A phenylalanine at the end of an exposed strand is the landmark of this site on a MaoC family dehydratase from a Candidatus Helarchaeota archaeon. The strand offers its backbone for pairing, and the helices beside it present a largely nonpolar surface with charged edges. Every structure here is computed, and each verdict on binding comes from a prediction of interface quality, with nothing measured.

The target sequence: MPTPVNVGIGDEIPPFSIKIDWPMYKKYNRLVHEINPLHFNEKYAQKLGYRTIVVAGVFTSSFFLRSILSWLKDPTHVTNYEIRFHDPVYLDDTITQRATVANKYEKEGKQIIEFDVWVENQDKQKVISGTATAFTEI

The starting minibinder, 88 residues long: MSEKLDLYKDIKNFLILFARFFKISPEQKIVQELLEDYLSDEEFDSKEIKKLARSVKEKFEEAFRKQNKGKSFDDLGFSDITIRMTAK

A model of the two together, with the target as the first chain:
Amino acid sequence: MPTPVNVGIGDEIPPFSIKIDWPMYKKYNRLVHEINPLHFNEKYAQKLGYRTIVVAGVFTSSFFLRSILSWLKDPTHVTNYEIRFHDPVYLDDTITQRATVANKYEKEGKQIIEFDVWVENQDKQKVISGTATAFTEI
Amino acid sequence: MSEKLDLYKDIKNFLILFARFFKISPEQKIVQELLEDYLSDEEFDSKEIKKLARSVKEKFEEAFRKQNKGKSFDDLGFSDITIRMTAK
Repeated sequence: MPTPVNVGIGDEIPPFSIKIDWPMYKKYNRLVHEINPLHFNEKYAQKLGYRTIVVAGVFTSSFFLRSILSWLKDPTHVTNYEIRFHDPVYLDDTITQRATVANKYEKEGKQIIEFDVWVENQDKQKVISGTATAFTEI
Repeated sequence: MSEKLDLYKDIKNFLILFARFFKISPEQKIVQELLEDYLSDEEFDSKEIKKLARSVKEKFEEAFRKQNKGKSFDDLGFSDITIRMTAK
């Protein structure tokens, strides 16, 4: 398993996978006081043309960086990211977040690591993609 | 049990990371309360934890709208949209 010290360009860090079921998503909706019925009322979502309840983009954004944050141990070391949304994520989807090292260099006594990041659903559709930049101490 | 713990660990990291991007400084006590409330299997009861989560969500959505011509995720159909964040 690569670590921040020994990771090389082209390496994939360990991925993260989770099924977004209703008990979990309901707790998030209550935590943030979600009032948009798109995120908790299936018939409302279907009337708008969605397959079912849509998972909020703020929630799925938290998983965009999940494997990087697990790997780095300190979330304050992520300095930049860009998230591109391609398709909705739906309730009961299983998403897998993946990242590969796109670049690695030293700057000001720190190791800078740039990642290509993406999220696939259970059908291997890339629903989210983008980049992230983090640092570690040398 | 481990799935529940992992969920709150991810929510905690989400709140810490995004609060930093929006310069919201959660107290260490609030972070610990997030973990303890989840492990008890009860709903989040702390007003401070809820205020933090709402503030992070609102600031993220505001930043999103600023970068997407005032439109929300559901205005854009969760497709062909980008958000960028830089910390200092």

The binder lays its first and fourth helices against the target, while its C-terminal segment pairs with target residues T79 to F85, the landmark phenylalanine. Each variant is built on and compared with the reference, the best design so far. Substitutions are always in the binder.

L to A at position 7 with R to K at position 54 leaves predicted affinity unchanged. The small alanine loses target M24, and the lysine only grazes target V32 and H33. Binder D6 gains a salt bridge to target R66, which may compensate.

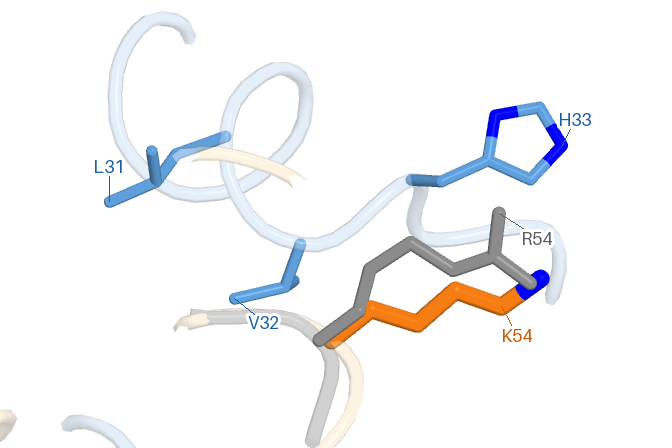
R to K at position 54 beside target L31, V32 and H33, with the old side chain gray, the new one orange and the target blue. In every panel, a dashed line is a polar contact in that particular model; the text counts only contacts that most of the models share.

R to Y at position 20 with A to F at position 53 ranks level with the reference. The tyrosine rests on target T76 as the arginine did, and the phenylalanine extends from target L31 to V32. Binder K57 loses its salt bridge to target E34, and the added bulk brings no net gain.

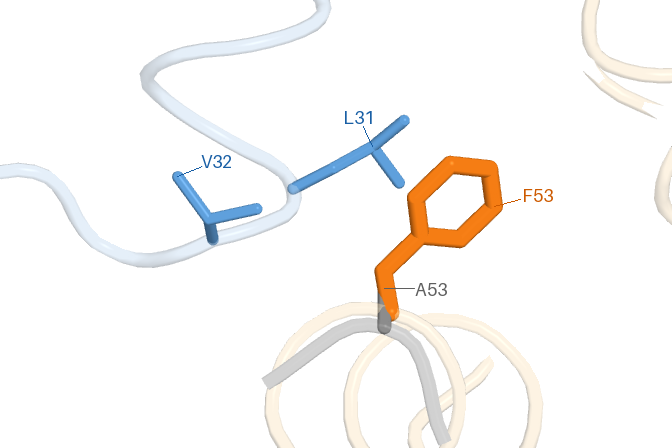
A to F at position 53, with target L31 and V32.

E to S at position 61 with F to Y at position 78 makes no difference in silico. The serine removes a negative charge near target E34 but largely lets go of target V58. In the binder's loop, the tyrosine trades contact with target L38 and Y50 for a hydrogen bond to H39.

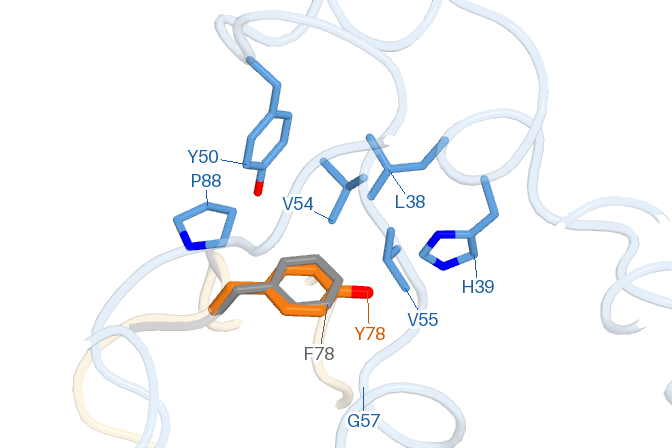
F to Y at position 78, with target L38, H39, Y50, V54 and P88.

F to V at position 18 with T to S at position 86 also ties with the reference. The valine withdraws from target S61 and Y81, and the serine loses a hydrogen bond to target N80. Binder F14 and L17 pick up target S61 and V78, perhaps making up for the smaller side chains.

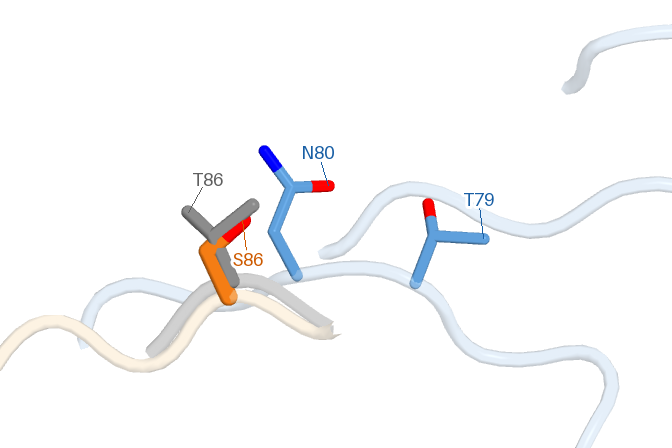
T to S at position 86, with target T79 and N80.

K to E at position 9 with Y to P at position 38 is predicted to improve binding, and the pair enters the reference. The glutamate only brushes target R66, though its charge suits that neighbor better than lysine's. The loop proline gives up a faint contact with target K27, and binder I11 now meets target L31. These small shifts do not clearly explain the gain.

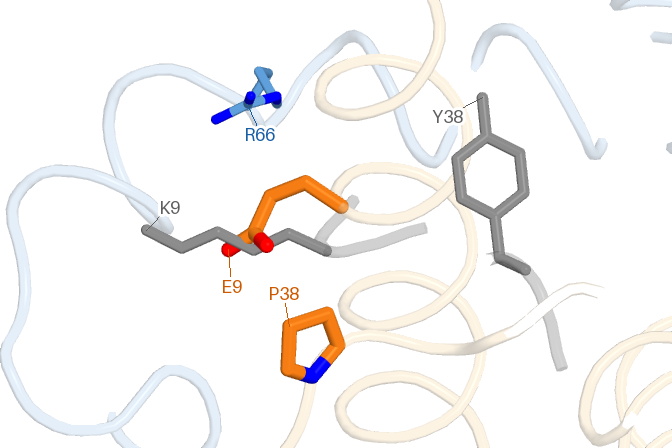
Y to P at position 38 and K to E at position 9, with target R66 and the old binder laid onto the new pose.

With F to Y at position 21 and E to D at position 61, predicted binding holds steady. The phenylalanine lay against target V78, T79 and Y81, whereas the tyrosine finds no stable partner. The shorter aspartate no longer sits close to target E34, so a loss and a relief may cancel.

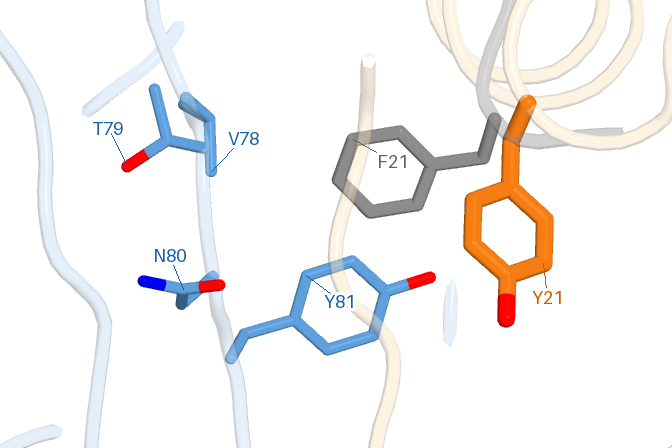
F to Y at position 21, with target V78, T79, N80 and Y81.

L to M at position 17 with K to Y at position 50 ranks no higher or lower. Both firm up marginal contacts, the methionine with target L65 and L69 and the tyrosine with target L31. More nonpolar contact does not automatically raise predicted affinity.

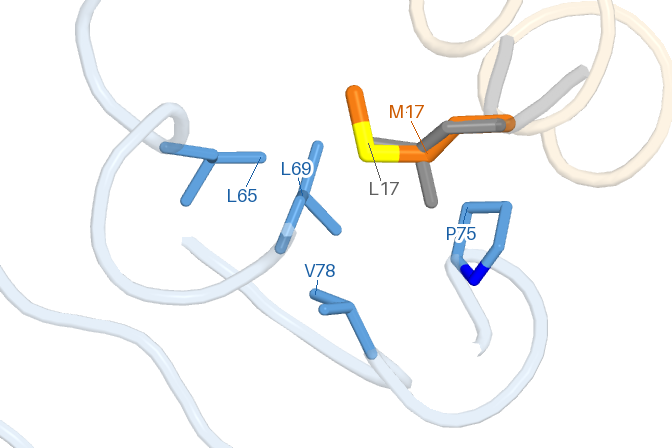
L to M at position 17, with target L65, L69, P75 and V78.

R to L at position 54 with I to M at position 81 has no net predicted effect. The leucine stays on target H33 but cannot replace the arginine's hydrogen bonds to the backbone of target R30 and L31. The methionine keeps the backbone pairing with target F85 and cedes side-chain contact there, while binder F64 gains it.

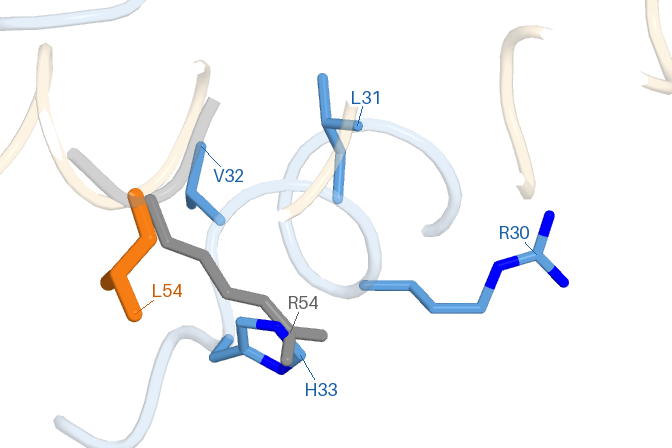
R to L at position 54, with target R30, L31, V32 and H33.

F to N at position 18 with R to K at position 84 outperforms the reference in silico and replaces it. Where the phenylalanine pressed against target S62 and Y81, the asparagine hydrogen bonds to Y81, and binder L17 settles against that tyrosine too. The lysine stays against target E82 without the arginine's salt bridge. Since valine at position 18 came with no gain, the polar bond is a plausible cause, although neither substitution is tested alone.

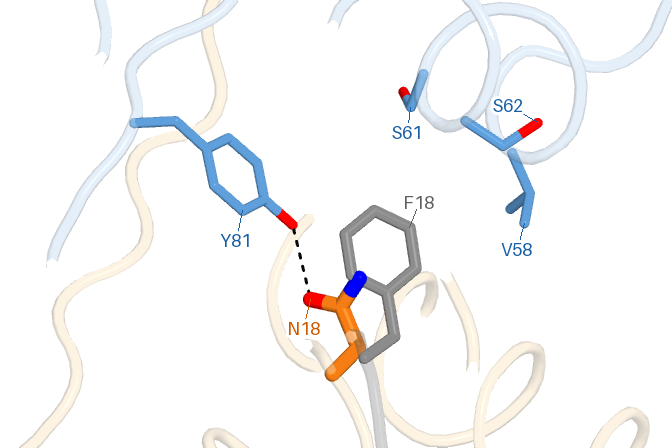
F to N at position 18, with target V58, S61, S62 and Y81.

Predicted affinity is far lower with E to M at position 3, N to R at position 18, R to H at position 54 and K to E at position 57. Position 3 remains out of contact. The arginine bonds to target S61 and Y81, but binder F60 and L17 lose those respective partners, which suggests crowding. The histidine forfeits the backbone bonds to target R30 and L31, as leucine did without an overall penalty. The glutamate turns a salt bridge with target E34 into a meeting of like charges. Repulsion and crowding are the likelier culprits, but cannot be separated.

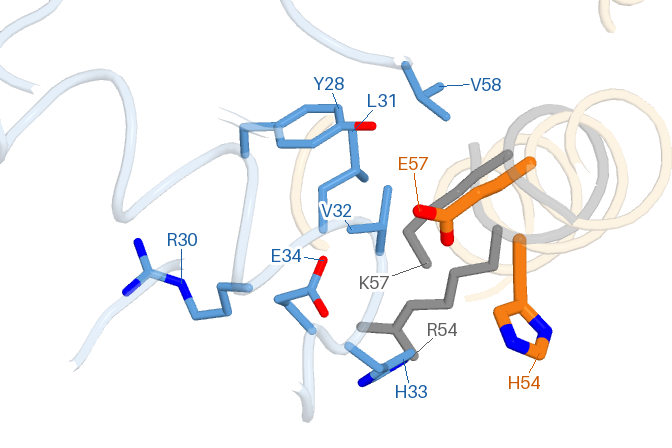
K to E at position 57 and R to H at position 54, with target R30, L31, V32, H33 and E34.

E to D at position 3, K to M at position 4, F to Y at position 60 and S to G at position 79 are together predicted to strengthen binding, and all are carried forward. The aspartate just reaches target M24, while the methionine gives a previously unengaged position contacts with target P23, M24 and K27. The tyrosine keeps the ring against target V58, S61 and Y81 and adds a hydrogen bond to S61. The glycine swaps a bond to the backbone of target H86 for backbone pairing with F85. The methionine and tyrosine look the most useful, and the gain comes despite loss of the salt bridge from binder K57 to target E34.

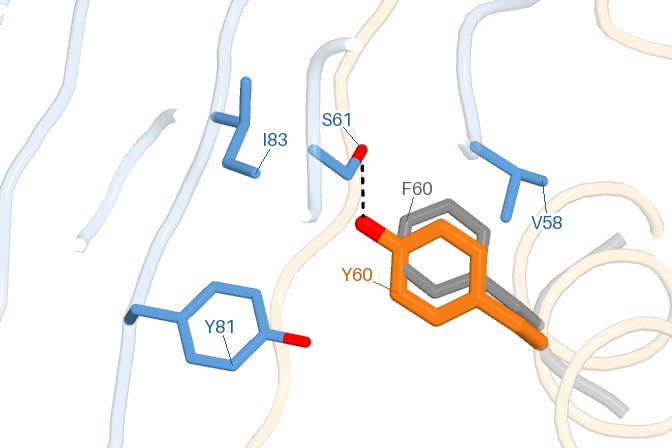
F to Y at position 60, with target V58, S61, Y81 and I83.

D to L at position 6 is neutral in silico. The leucine keeps contact with target I18 but drops the salt bridge to target R66, which binder D10 now leans against. That bridge appears dispensable.

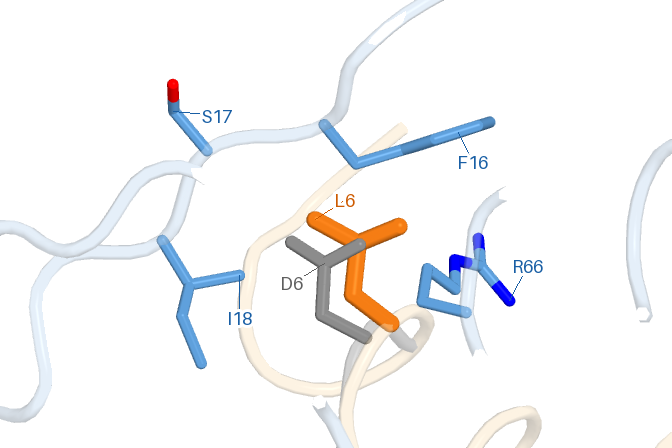
D to L at position 6, with target F16, S17, I18 and R66.

D to E at position 41 does not move the ranking. The longer acid, on the third helix, only skims target K27, probably too loosely for the opposite charges to matter.

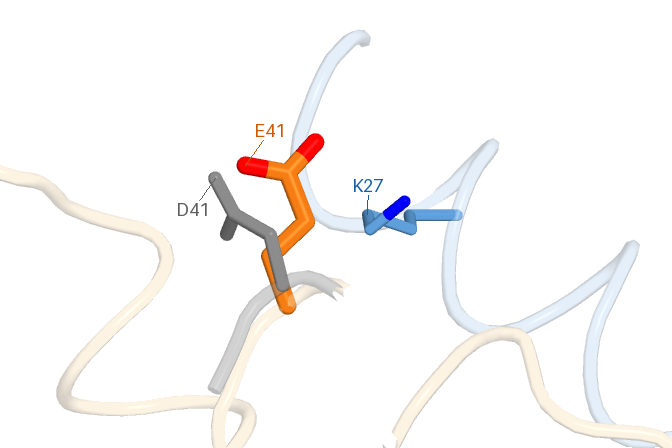
D to E at position 41, with target K27.

I to L at position 81 ranks higher and becomes the reference. Backbone pairing with target F85 persists, while side-chain contact with its ring passes from position 81 to binder F64. Leucine may leave more room for F64. However, the earlier methionine variant showed the same exchange without a gain, so either its substitution at position 54 masked a benefit or these contacts are not the whole explanation.

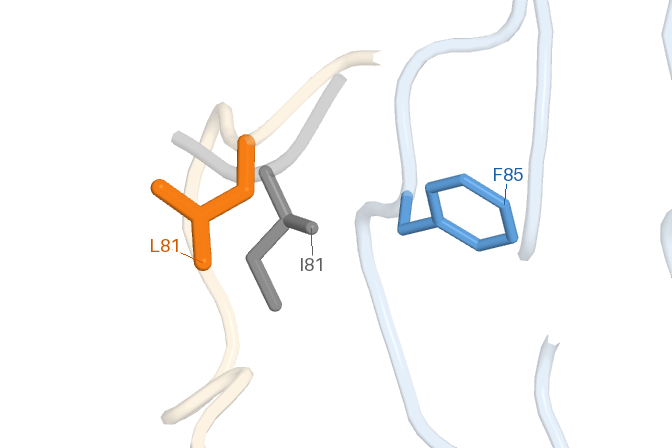
I to L at position 81, with target F85.

G to S at position 79 leaves predicted binding where it was. Both residues sit only loosely by target F85 and H86. This reversal suggests that the glycine contributed little to the earlier joint gain.

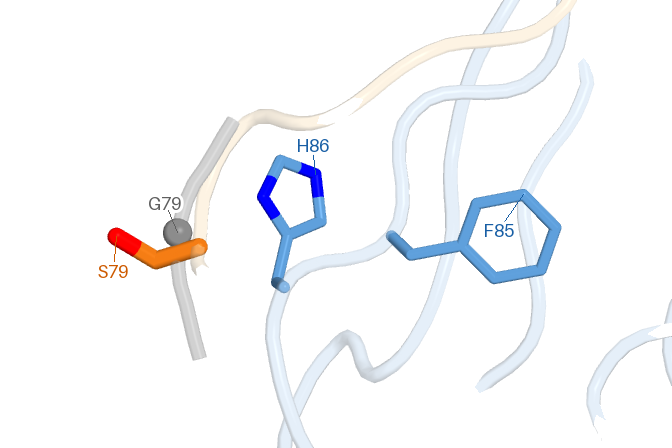
G to S at position 79, with target F85 and H86.

L to A at position 76 with I to T at position 83 performs on a par with the reference in silico. The alanine loses a slight touch on target F85. The threonine pairs with the backbone of target F85 instead of target I83, and binder L81 and M85 lose their pairing while binder G79 gains a bond to target H86. The strand seems to slip into another register of similar predicted quality.

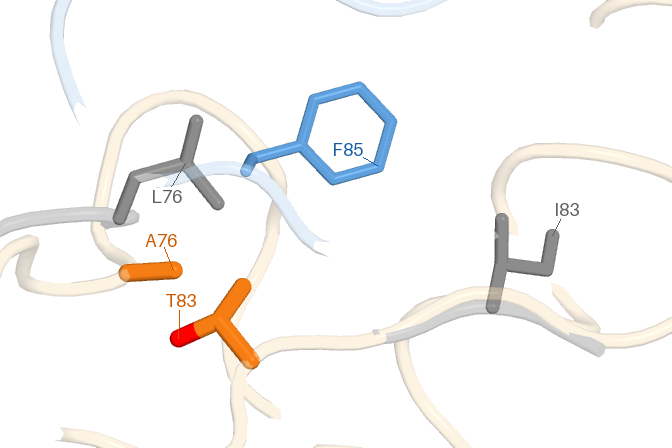
I to T at position 83 and L to A at position 76, with target F85 and the old binder laid onto the new pose.

L to F at position 7 neither raises nor lowers predicted affinity. The ring keeps target M24 and F59 and exchanges K27 for Y28, while binder I11 loses target L31. The larger side chain seems merely to redistribute contacts.

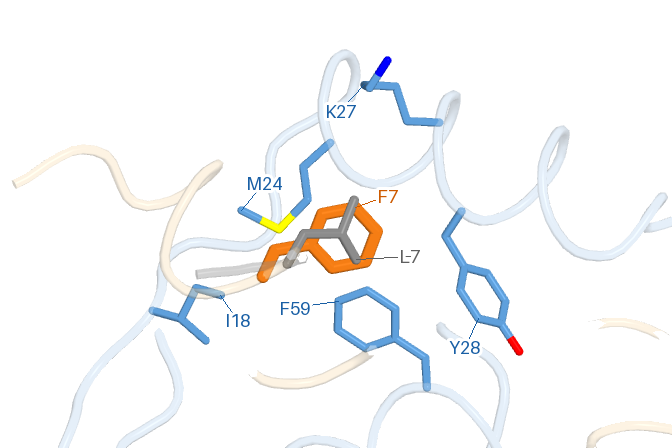
L to F at position 7, with target I18, M24, K27, Y28 and F59.

R to L at position 20 with Y to I at position 60 is predicted to weaken binding. The leucine still rests on target T76 but loses the arginine's hydrogen bonds to the backbone of T76 and V78. The isoleucine keeps target V58 but loses both its contact and its hydrogen bond with S61. An earlier variant tolerated tyrosine at position 20, which points tentatively to position 60, though either could contribute.

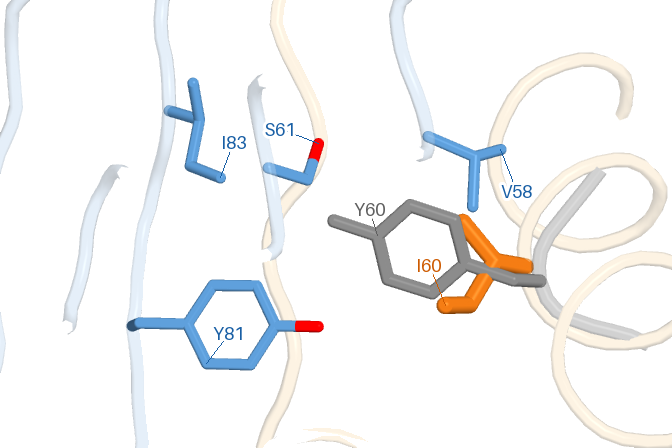
Y to I at position 60, with target V58, S61, Y81 and I83.

The best design overall is the variant that introduced L81. It carries D3, M4, E9, N18, P38, Y60, G79, L81 and K84, ranks far higher than the start, and has a confidently predicted interface.

Its sequence: MSDMLDLYEDIKNFLILNARFFKISPEQKIVQELLEDPLSDEEFDSKEIKKLARSVKEKYEEAFRKQNKGKSFDDLGFGDLTIKMTAK

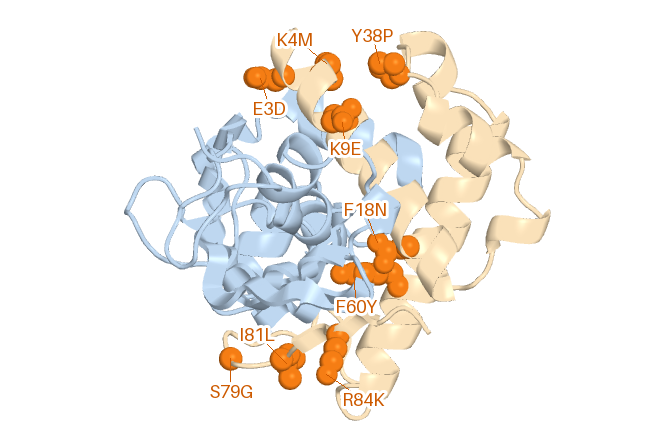
The final complex, with the target pale blue, the binder pale orange and side chains that differ from the start as orange spheres.

The predictions favor a binder that pairs its backbone with target T79 to F85 and surrounds the F85 ring with nonpolar side chains: binder F64, F73 and I83, with leucine preferred to isoleucine at position 81. Around target V58, S61 and Y81, they favor rings at binder positions 14 and 60 together with well-placed hydrogen bonds, as from Y60 and the compact N18. The patch at target P23, M24 and K27 suits hydrophobic residues at binder positions 4 and 7. Binder acids face target R66, and arginines at binder positions 20 and 54 bond to the target's backbone, though several such polar contacts prove replaceable.

Extra bulk near target L31 or L65 brings no predicted benefit. The features to avoid, each seen only in combination, are an acid at position 57 facing target E34, a long arginine at position 18, and loss of the ring at position 60 along with the arginine at position 20.